The target is a type IV toxin-antitoxin system AbiEi family antitoxin domain-containing protein from Gammaproteobacteria, possibly a single domain of it.

Target sequence: MYTRSFEKLAHHLKSGHVYRREDLAPYSKAVDRDLMRLSVEGLLEKVAPGLYYAPKASRFGHLPPNDKDLVKAFLRDDDFLLLSWNDYNSLGLGLTQLYNRTVVYNYKRHGVFKLGNKAFDFRRPARGFPKKLTPAFLLVDLLNNLNELADENVEALKAKIKNKLSDDLLKQAAGCAKQYGKVATKKFFAELA

Starting minibinder sequence: SMEQFLKDLIQDLEDLHAYYSGEANKNKGDKKLNKELYAKQQIVFDALMIARAALEKVQKANQ

Predicted complex (target, then binder):
Amino acid sequence: MYTRSFEKLAHHLKSGHVYRREDLAPYSKAVDRDLMRLSVEGLLEKVAPGLYYAPKASRFGHLPPNDKDLVKAFLRDDDFLLLSWNDYNSLGLGLTQLYNRTVVYNYKRHGVFKLGNKAFDFRRPARGFPKKLTPAFLLVDLLNNLNELADENVEALKAKIKNKLSDDLLKQAAGCAKQYGKVATKKFFAELA
Amino acid sequence: SMEQFLKDLIQDLEDLHAYYSGEANKNKGDKKLNKELYAKQQIVFDALMIARAALEKVQKANQ
């Protein structure tokens, strides 16, 4: 009789949380059967091998799993920095391509992994990464990754950075580049001074 | 507290950012709608940057 086991596991779930299978196993006598039933009933969504999302409704509608929660559960670590290449558009540079790439700077994994219906590009940068995403770091990271922005005119983009971004942001990014910039990125800011 | 208010606001903005990402993923086949959803996501990200900066200021002031 698995109804009591199912109900115990279901009661343990918190909406919006991402769970590893091994974290749920203590709450069920038949965890794989209960996970399958919960998934069929829509109370969990399998988002990767061994990872499950308890769906969350919000005032904006039903949410996908939170990217930070997915990555934290996948890595078993909270020392990472998420950014989407679409977030570079917040710099106001008129980028013409919408990039569907979410990068995870971290110290554990390298490569592209599908979590939920989204691919995450895990990178282990030798230069490290800051704890928080800022406009200054976004600009440094954009410049570090110029060669991967295949559809952008690199020289036109550099000219836009010089002409459209505030001196305050450029100064902050130059400081940020000292720690997190590739050689060419540091050189770019040195040539602006 | 102002710190907790800003943390709650940031969580709401992160949820909204995630919602638009999910909607964009659901609508990959509709190029116009997909572009609009990513544009909305960008506006939310700008607001996130402002709120995160405000939280940092409040946290420094409380030290």

All structures and binding effects here are computational predictions, not experimental measurements.

## Variant 1

Do the binder substitutions Gly22Phe and Gln42His compromise recognition of the target?

Result: Yes, predicted recognition is compromised, so the starting design remains the template, the best design so far. In it, Gly22 on the first helix grazes target Pro64, and Gln42 on the second rests against target Asn89. The variant has no reliable bound arrangement. Either new ring might crowd the interface.

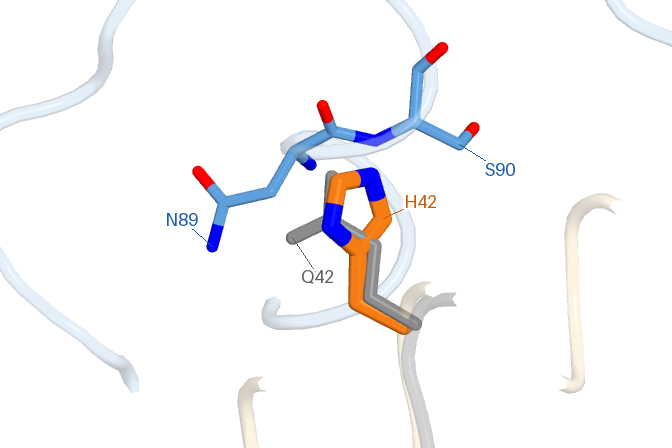
Gln42His near target Asn89 and Ser90, with the old side chain gray, the new one orange and target residues blue. The close-ups each come from a single predicted structure, whose polar contacts are dashed; the text follows the consensus of the predictions, so the two can differ.

## Variant 2

True or false: Tyr19Arg with Asp46Arg would boost the binder's affinity.

Result: False; predicted affinity goes down. The template's Tyr19, on the first helix, lies against target Phe60, and Asp46, on the second, against target Ser90. With the arginines, placement becomes uncertain. Losing an aromatic partner for Phe60 may matter, as may the added positive charge.

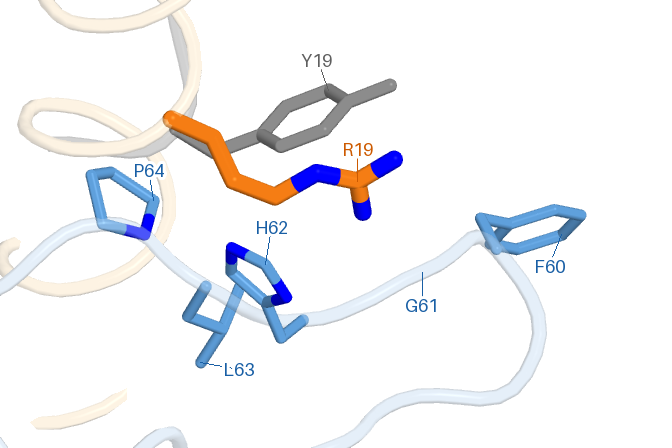
Tyr19Arg beside the target loop from Phe60 to Pro64.

## Variant 3

Do Leu16Val and Tyr38Lys make the binder stick better?

Result: No, they make predicted binding much worse. In the template, Leu16 meets target Phe60 and second-helix Tyr38 hydrogen-bonds to target Asn100. The variant cannot be placed with confidence. Valine has less reach than leucine and lysine lacks tyrosine's ring, so both helices may lose their grip.

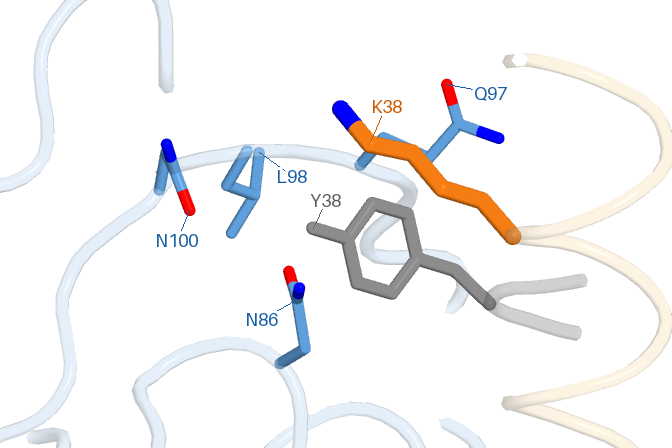
Tyr38Lys with target Asn86, Gln97, Leu98 and Asn100.

## Variant 4

After Asp15Asn and Gln42Glu, does binding go down?

Result: Yes, it is predicted to go down. The template's first-helix Asp15 leans on target Leu63, and Gln42 on target Asn89; the variant finds no dependable position. Both substitutions nearly preserve shape, suggesting that charge or hydrogen bonding matters at one or both sites.

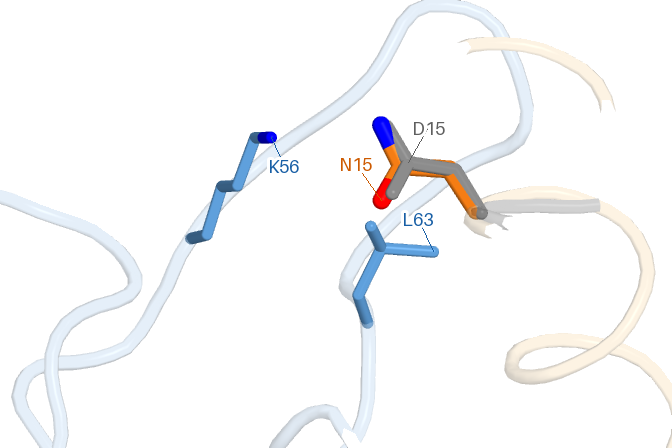
Asp15Asn near target Lys56 and Leu63, with the variant overlaid on the template's pose.

## Variant 5

Do Gln42Asn and Asp46Glu compromise recognition?

Result: No, predicted recognition is essentially unaffected, and the template stays. Asn42 keeps the contact with target Asn89 and adds a hydrogen bond to the backbone of target Ser90, while Glu46 touches Ser90 as aspartate does. These sites seem to tolerate length changes that preserve the chemistry.

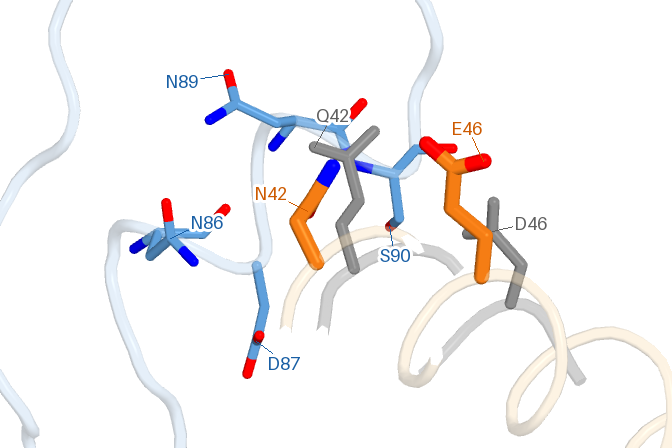
Gln42Asn and Asp46Glu with target Asn86, Asp87, Asn89 and Ser90.

## Variant 6

True or false: Glu14Met, Leu16Thr and His17Asn would boost affinity.

Result: False; computed affinity falls sharply, and no convincing complex emerges. Of these first-helix template residues, Glu14 has no stable contact, His17 only brushes target Asp87, and Leu16 sits against target Phe60. That makes the smaller, more polar Thr16 the leading suspect, though it is not tested alone.

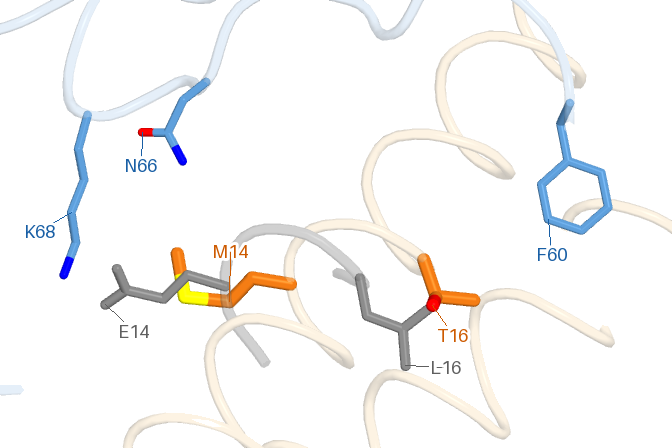
Leu16Thr and Glu14Met with target Phe60, Asn66 and Lys68.

## Variant 7

Do Ser21Gln and Asn25Asp make the binder stick better?

Result: Yes, they greatly improve predicted binding, and this variant becomes the template. On the first helix, Gln21 gives up serine's faint contact with target Lys118. Asp25 stays lightly in touch with target Asn117 and Lys118 but leaves Asn100, and the binder shifts position. A negative charge near Lys118 may help, but these sparse contacts do not explain so large a gain.

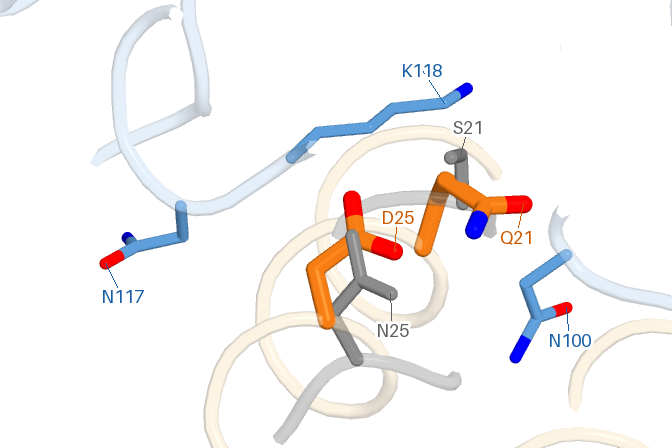
Asn25Asp and Ser21Gln near target Asn100, Asn117 and Lys118.

## Variant 8

After Leu16Ile, Ala18Met and Tyr19His, does binding go down?

Result: Yes, predicted binding drops steeply, leaving no trustworthy arrangement. In the template, Leu16 meets target Phe60, Ala18 grazes Pro64, and Tyr19 covers Phe60 and Gly61. Altered branching, a longer side chain and a smaller, more polar ring could each spoil the first helix's fit to this loop.

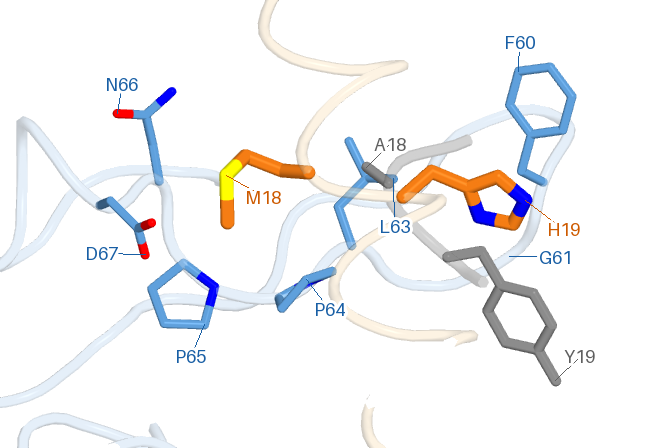
Tyr19His and Ala18Met beside target Phe60, Gly61 and Leu63 through Asp67.

## Variant 9

Do His17Gln and Gln41Val compromise recognition?

Result: No, predicted recognition improves, and both are carried forward. Neither old residue holds a steady contact. Now Gln17 just reaches target Asn86, and second-helix Val41 nestles against target Trp85, a natural partner for a nonpolar side chain. Elsewhere, binder Asp25 settles against Asn117, while Gln42 hydrogen-bonds to Asn89 and Phe45 packs against it.

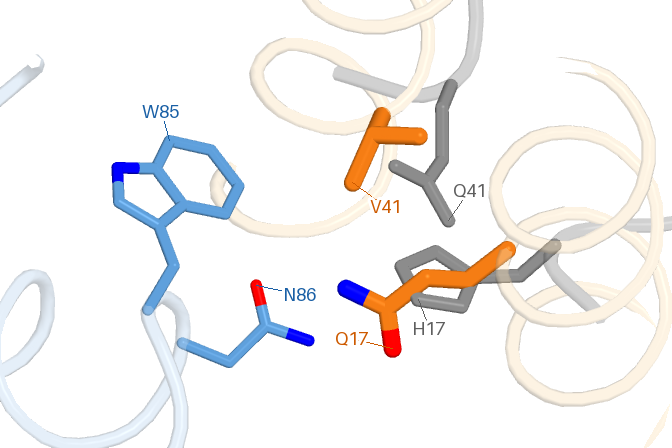
Gln41Val and His17Gln with target Trp85 and Asn86.

## Variant 10

True or false: Tyr38Glu, Val41Met and Phe45His would boost affinity.

Result: False; modelled affinity declines, and the template stays. Tyr38 packs against target Tyr99 and hydrogen-bonds to its backbone and to Asn100, whereas Glu38 merely skims Leu98. Met41 loses target Trp85, and His45 loses phenylalanine's contacts with Asn86, Asn89 and Ser90. Binder Gln42's bond to Asn89 also goes. This face of the second helix appears to need well-fitted, largely nonpolar side chains.

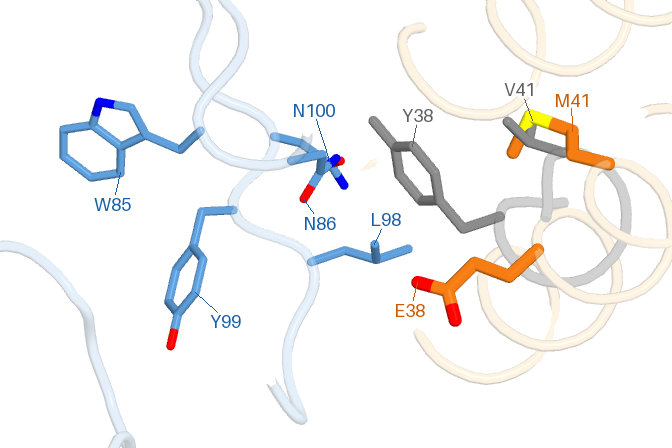
Tyr38Glu and Val41Met with target Trp85, Asn86, Leu98, Tyr99 and Asn100.

## Variant 11

Do Ala18Trp, Asp25Tyr and Phe45Tyr make the binder stick better?

Result: No, they make predicted binding worse. Where alanine only brushes the target loop, Trp18 lies along Pro64, Pro65 and Asp67 and hydrogen-bonds to Pro64's backbone. Tyr25 trades target Asn117 for Asn100 and hydrogen-bonds to Lys118. Tyr45 keeps Asn89 but exchanges Asn86 and Ser90 for Trp85, which binder Tyr38 also gains. The new contacts do not account for the decline; losing Asp25's charge might contribute.

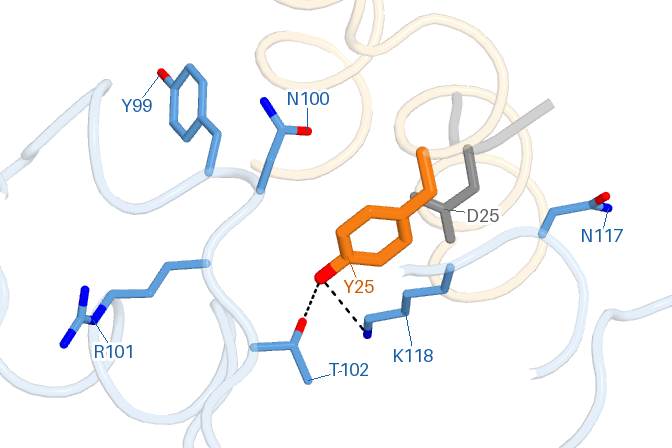
Asp25Tyr with target Tyr99 through Thr102, Asn117 and Lys118.

## Variant 12

After Asp12Glu, Lys28Ser and Asn34Val, does binding go down?

Result: No, predicted binding goes up instead, making this the template. First-helix Glu12 preserves the salt bridge to target Arg59. In the binder's loop, Ser28 sheds lysine's glancing contacts with Asn100, Asn117 and Ala119. Second-helix Val34 packs against target Tyr99, where asparagine has no steady partner. Binder Tyr38 and Phe45 gain Trp85, while Asp15 leaves Ser58. Broader nonpolar packing may explain the improvement, but no substitution is isolated.

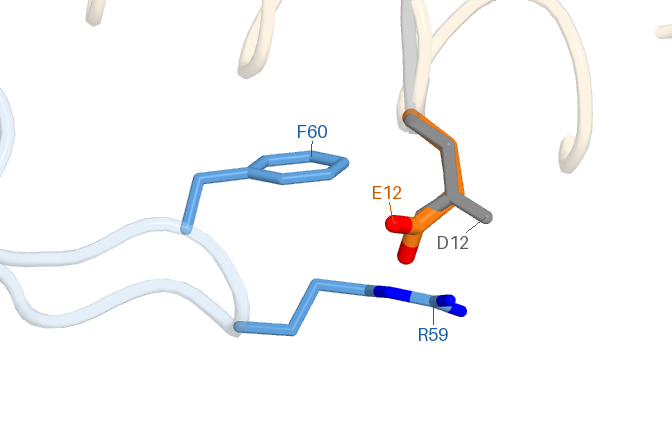
Asp12Glu with target Arg59 and Phe60.

## Variant 13

Do Ala18Asp, Lys26Ala and Val34Ile compromise recognition?

Result: Yes, predicted recognition is severely compromised. Asp18 still meets target Pro64 but puts a charge against its nonpolar ring, a likely cost. First-helix Ala26 grazes target Asn117 just as lysine does. Ile34, though larger than valine, loses target Tyr99, and binder Tyr38 and Gln42 come away from Trp85.

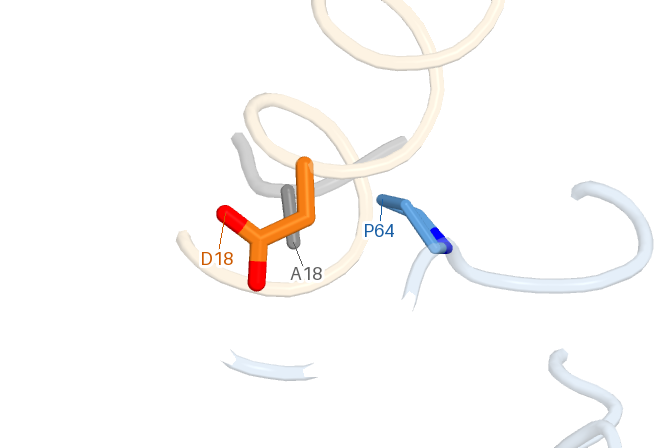
Ala18Asp beside target Pro64.

## Variant 14

True or false: Gln17His with Val41Gln would boost affinity.

Result: False; expected affinity goes down. Restoring these starting residues removes the hydrogen bond Gln17 now makes to target Asn86, along with Val41's contact with Trp85. The binder shifts: Asp15 regains Ser58, but Ala18 leaves Pro64, Val34 leaves Tyr99 and Tyr38 leaves Trp85. The reversal supports the value of Gln17 and Val41 as a pair.

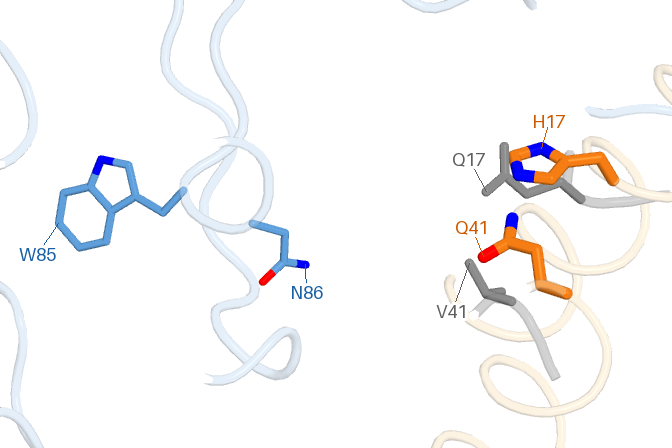
Gln17His and Val41Gln with target Trp85 and Asn86.

## Variant 15

Do Glu12Val and Gln21Glu make the binder stick better?

Result: No, predicted binding is far weaker. Val12 touches target Phe60 but cannot form the salt bridge to Arg59, and Glu21 loses glutamine's light contact with Trp85 and Asn86. As the binder moves, Gln17 parts from Asn86, Val34 from Tyr99 and Tyr38 from Trp85. The salt bridge may anchor the arrangement, although the new charge at 21 could also disturb it.

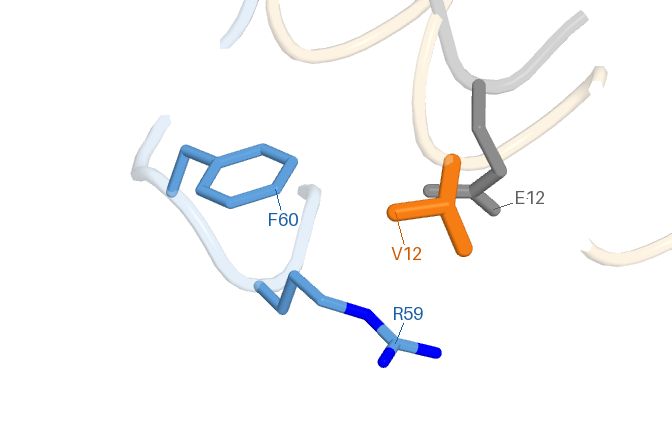
Glu12Val with target Arg59 and Phe60.

## Variant 16

After Asp15Gly, Tyr19Thr and Tyr38Trp, does binding go down?

Result: Yes, computed binding falls a long way, and the binder's position is unresolved. In the template, Asp15 meets target Phe60 and Leu63, Tyr19 meets Phe60 and Gly61, and Tyr38 contacts Trp85 and Tyr99. Glycine and threonine remove packing surface and may weaken the helix, while tryptophan may be too bulky.

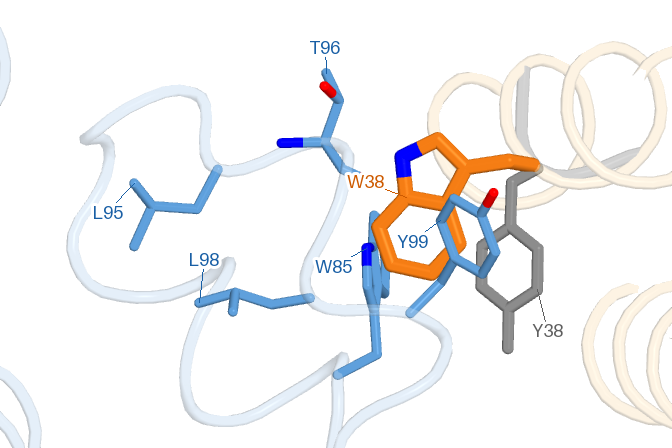
Tyr38Trp near target Trp85, Leu95, Thr96, Leu98 and Tyr99, with the variant overlaid on the template's pose.

## Variant 17

Do Gln17Ala, Tyr38Arg and Gln42Lys compromise recognition?

Result: Yes, predicted recognition suffers. Ala17 cannot hydrogen-bond to target Asn86. Arg38 lies against target Asn100 instead of Trp85 and Tyr99, and Lys42 loses both Trp85 and the bond to Asn89. Binder Val34 also leaves Tyr99, and Phe45 leaves Asn89 and Ser90. Long, charged side chains seem poorly suited to this aromatic patch.

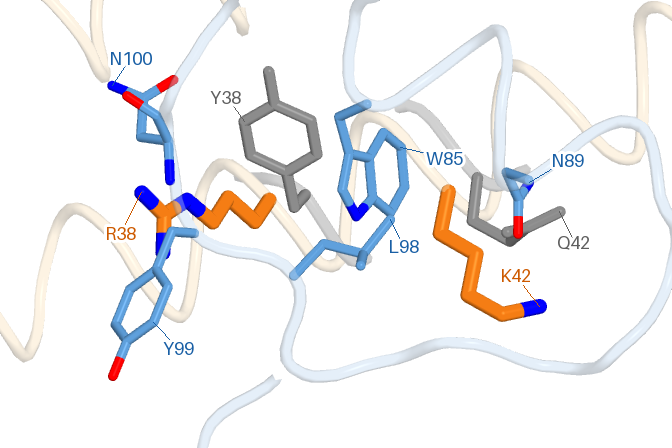
Tyr38Arg and Gln42Lys with target Trp85, Asn89, Leu98, Tyr99 and Asn100.

## Variant 18

True or false: Gln17Asn with Asp25Ile would boost affinity.

Result: False; predicted affinity drops substantially. Asn17 loses the hydrogen bond to target Asn86, probably because it is shorter. Ile25 keeps aspartate's contacts with target Asn117 and Lys118 but offers no complementary charge. Binder Tyr38 and Phe45 both lose Trp85, and the template is retained.

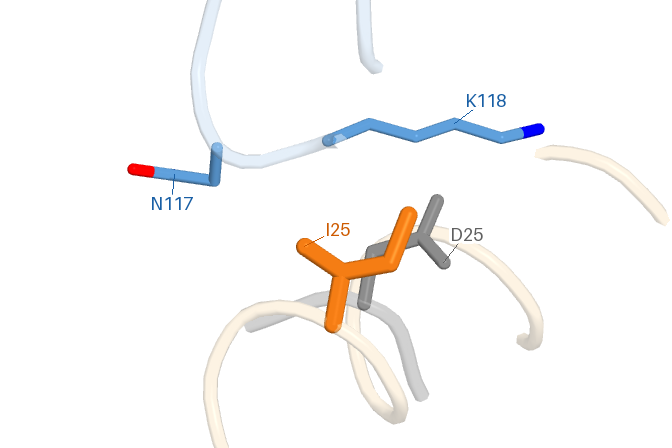
Asp25Ile with target Asn117 and Lys118.

## What this target wants

The best design is variant 12, which carries Asp12Glu, His17Gln, Ser21Gln, Asn25Asp, Lys28Ser, Asn34Val and Gln41Val. It is predicted to bind far better than the start, with a confidently modelled interface.

Final sequence: SMEQFLKDLIQELEDLQAYYQGEADKNSGDKKLVKELYAKVQIVFDALMIARAALEKVQKANQ

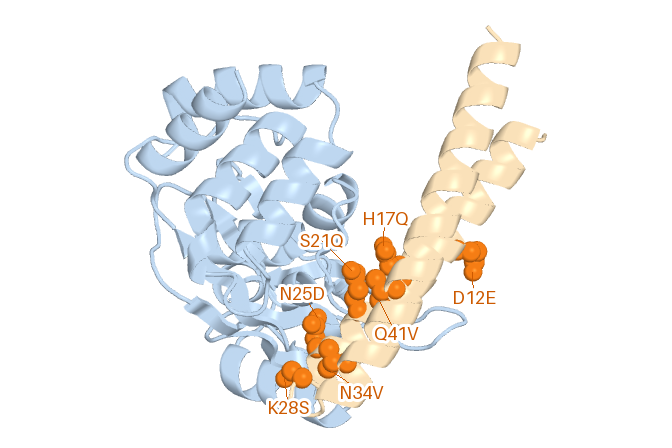
The final complex, with the target pale blue, the binder pale orange and side chains that differ from the start shown as orange spheres.

On the binder's first helix, the predictions favor an acidic residue at 12 for target Arg59, and Asp15, Leu16, a small Ala18 and an aromatic Tyr19 against the loop from Phe60 to Pro64. They also favor glutamine at 17, long enough to hydrogen-bond to target Asn86, and aspartate at 25, beside Asn117 and Lys118.

On the second helix, they favor compact valines at 34 and 41 against target Tyr99 and Trp85, respectively, with Tyr38 touching both rings. Position 42 suits a neutral amide that can hydrogen-bond near Asn89, and 45 suits phenylalanine spanning Trp85, Asn86, Asn89 and Ser90.

Because substitutions always come in groups, these individual preferences are inferences. The predictions argue against removing the acid at 12 or 25, shrinking Leu16 or Tyr19, placing charge at 18, 38 or 42, and adding bulk merely to gain contacts.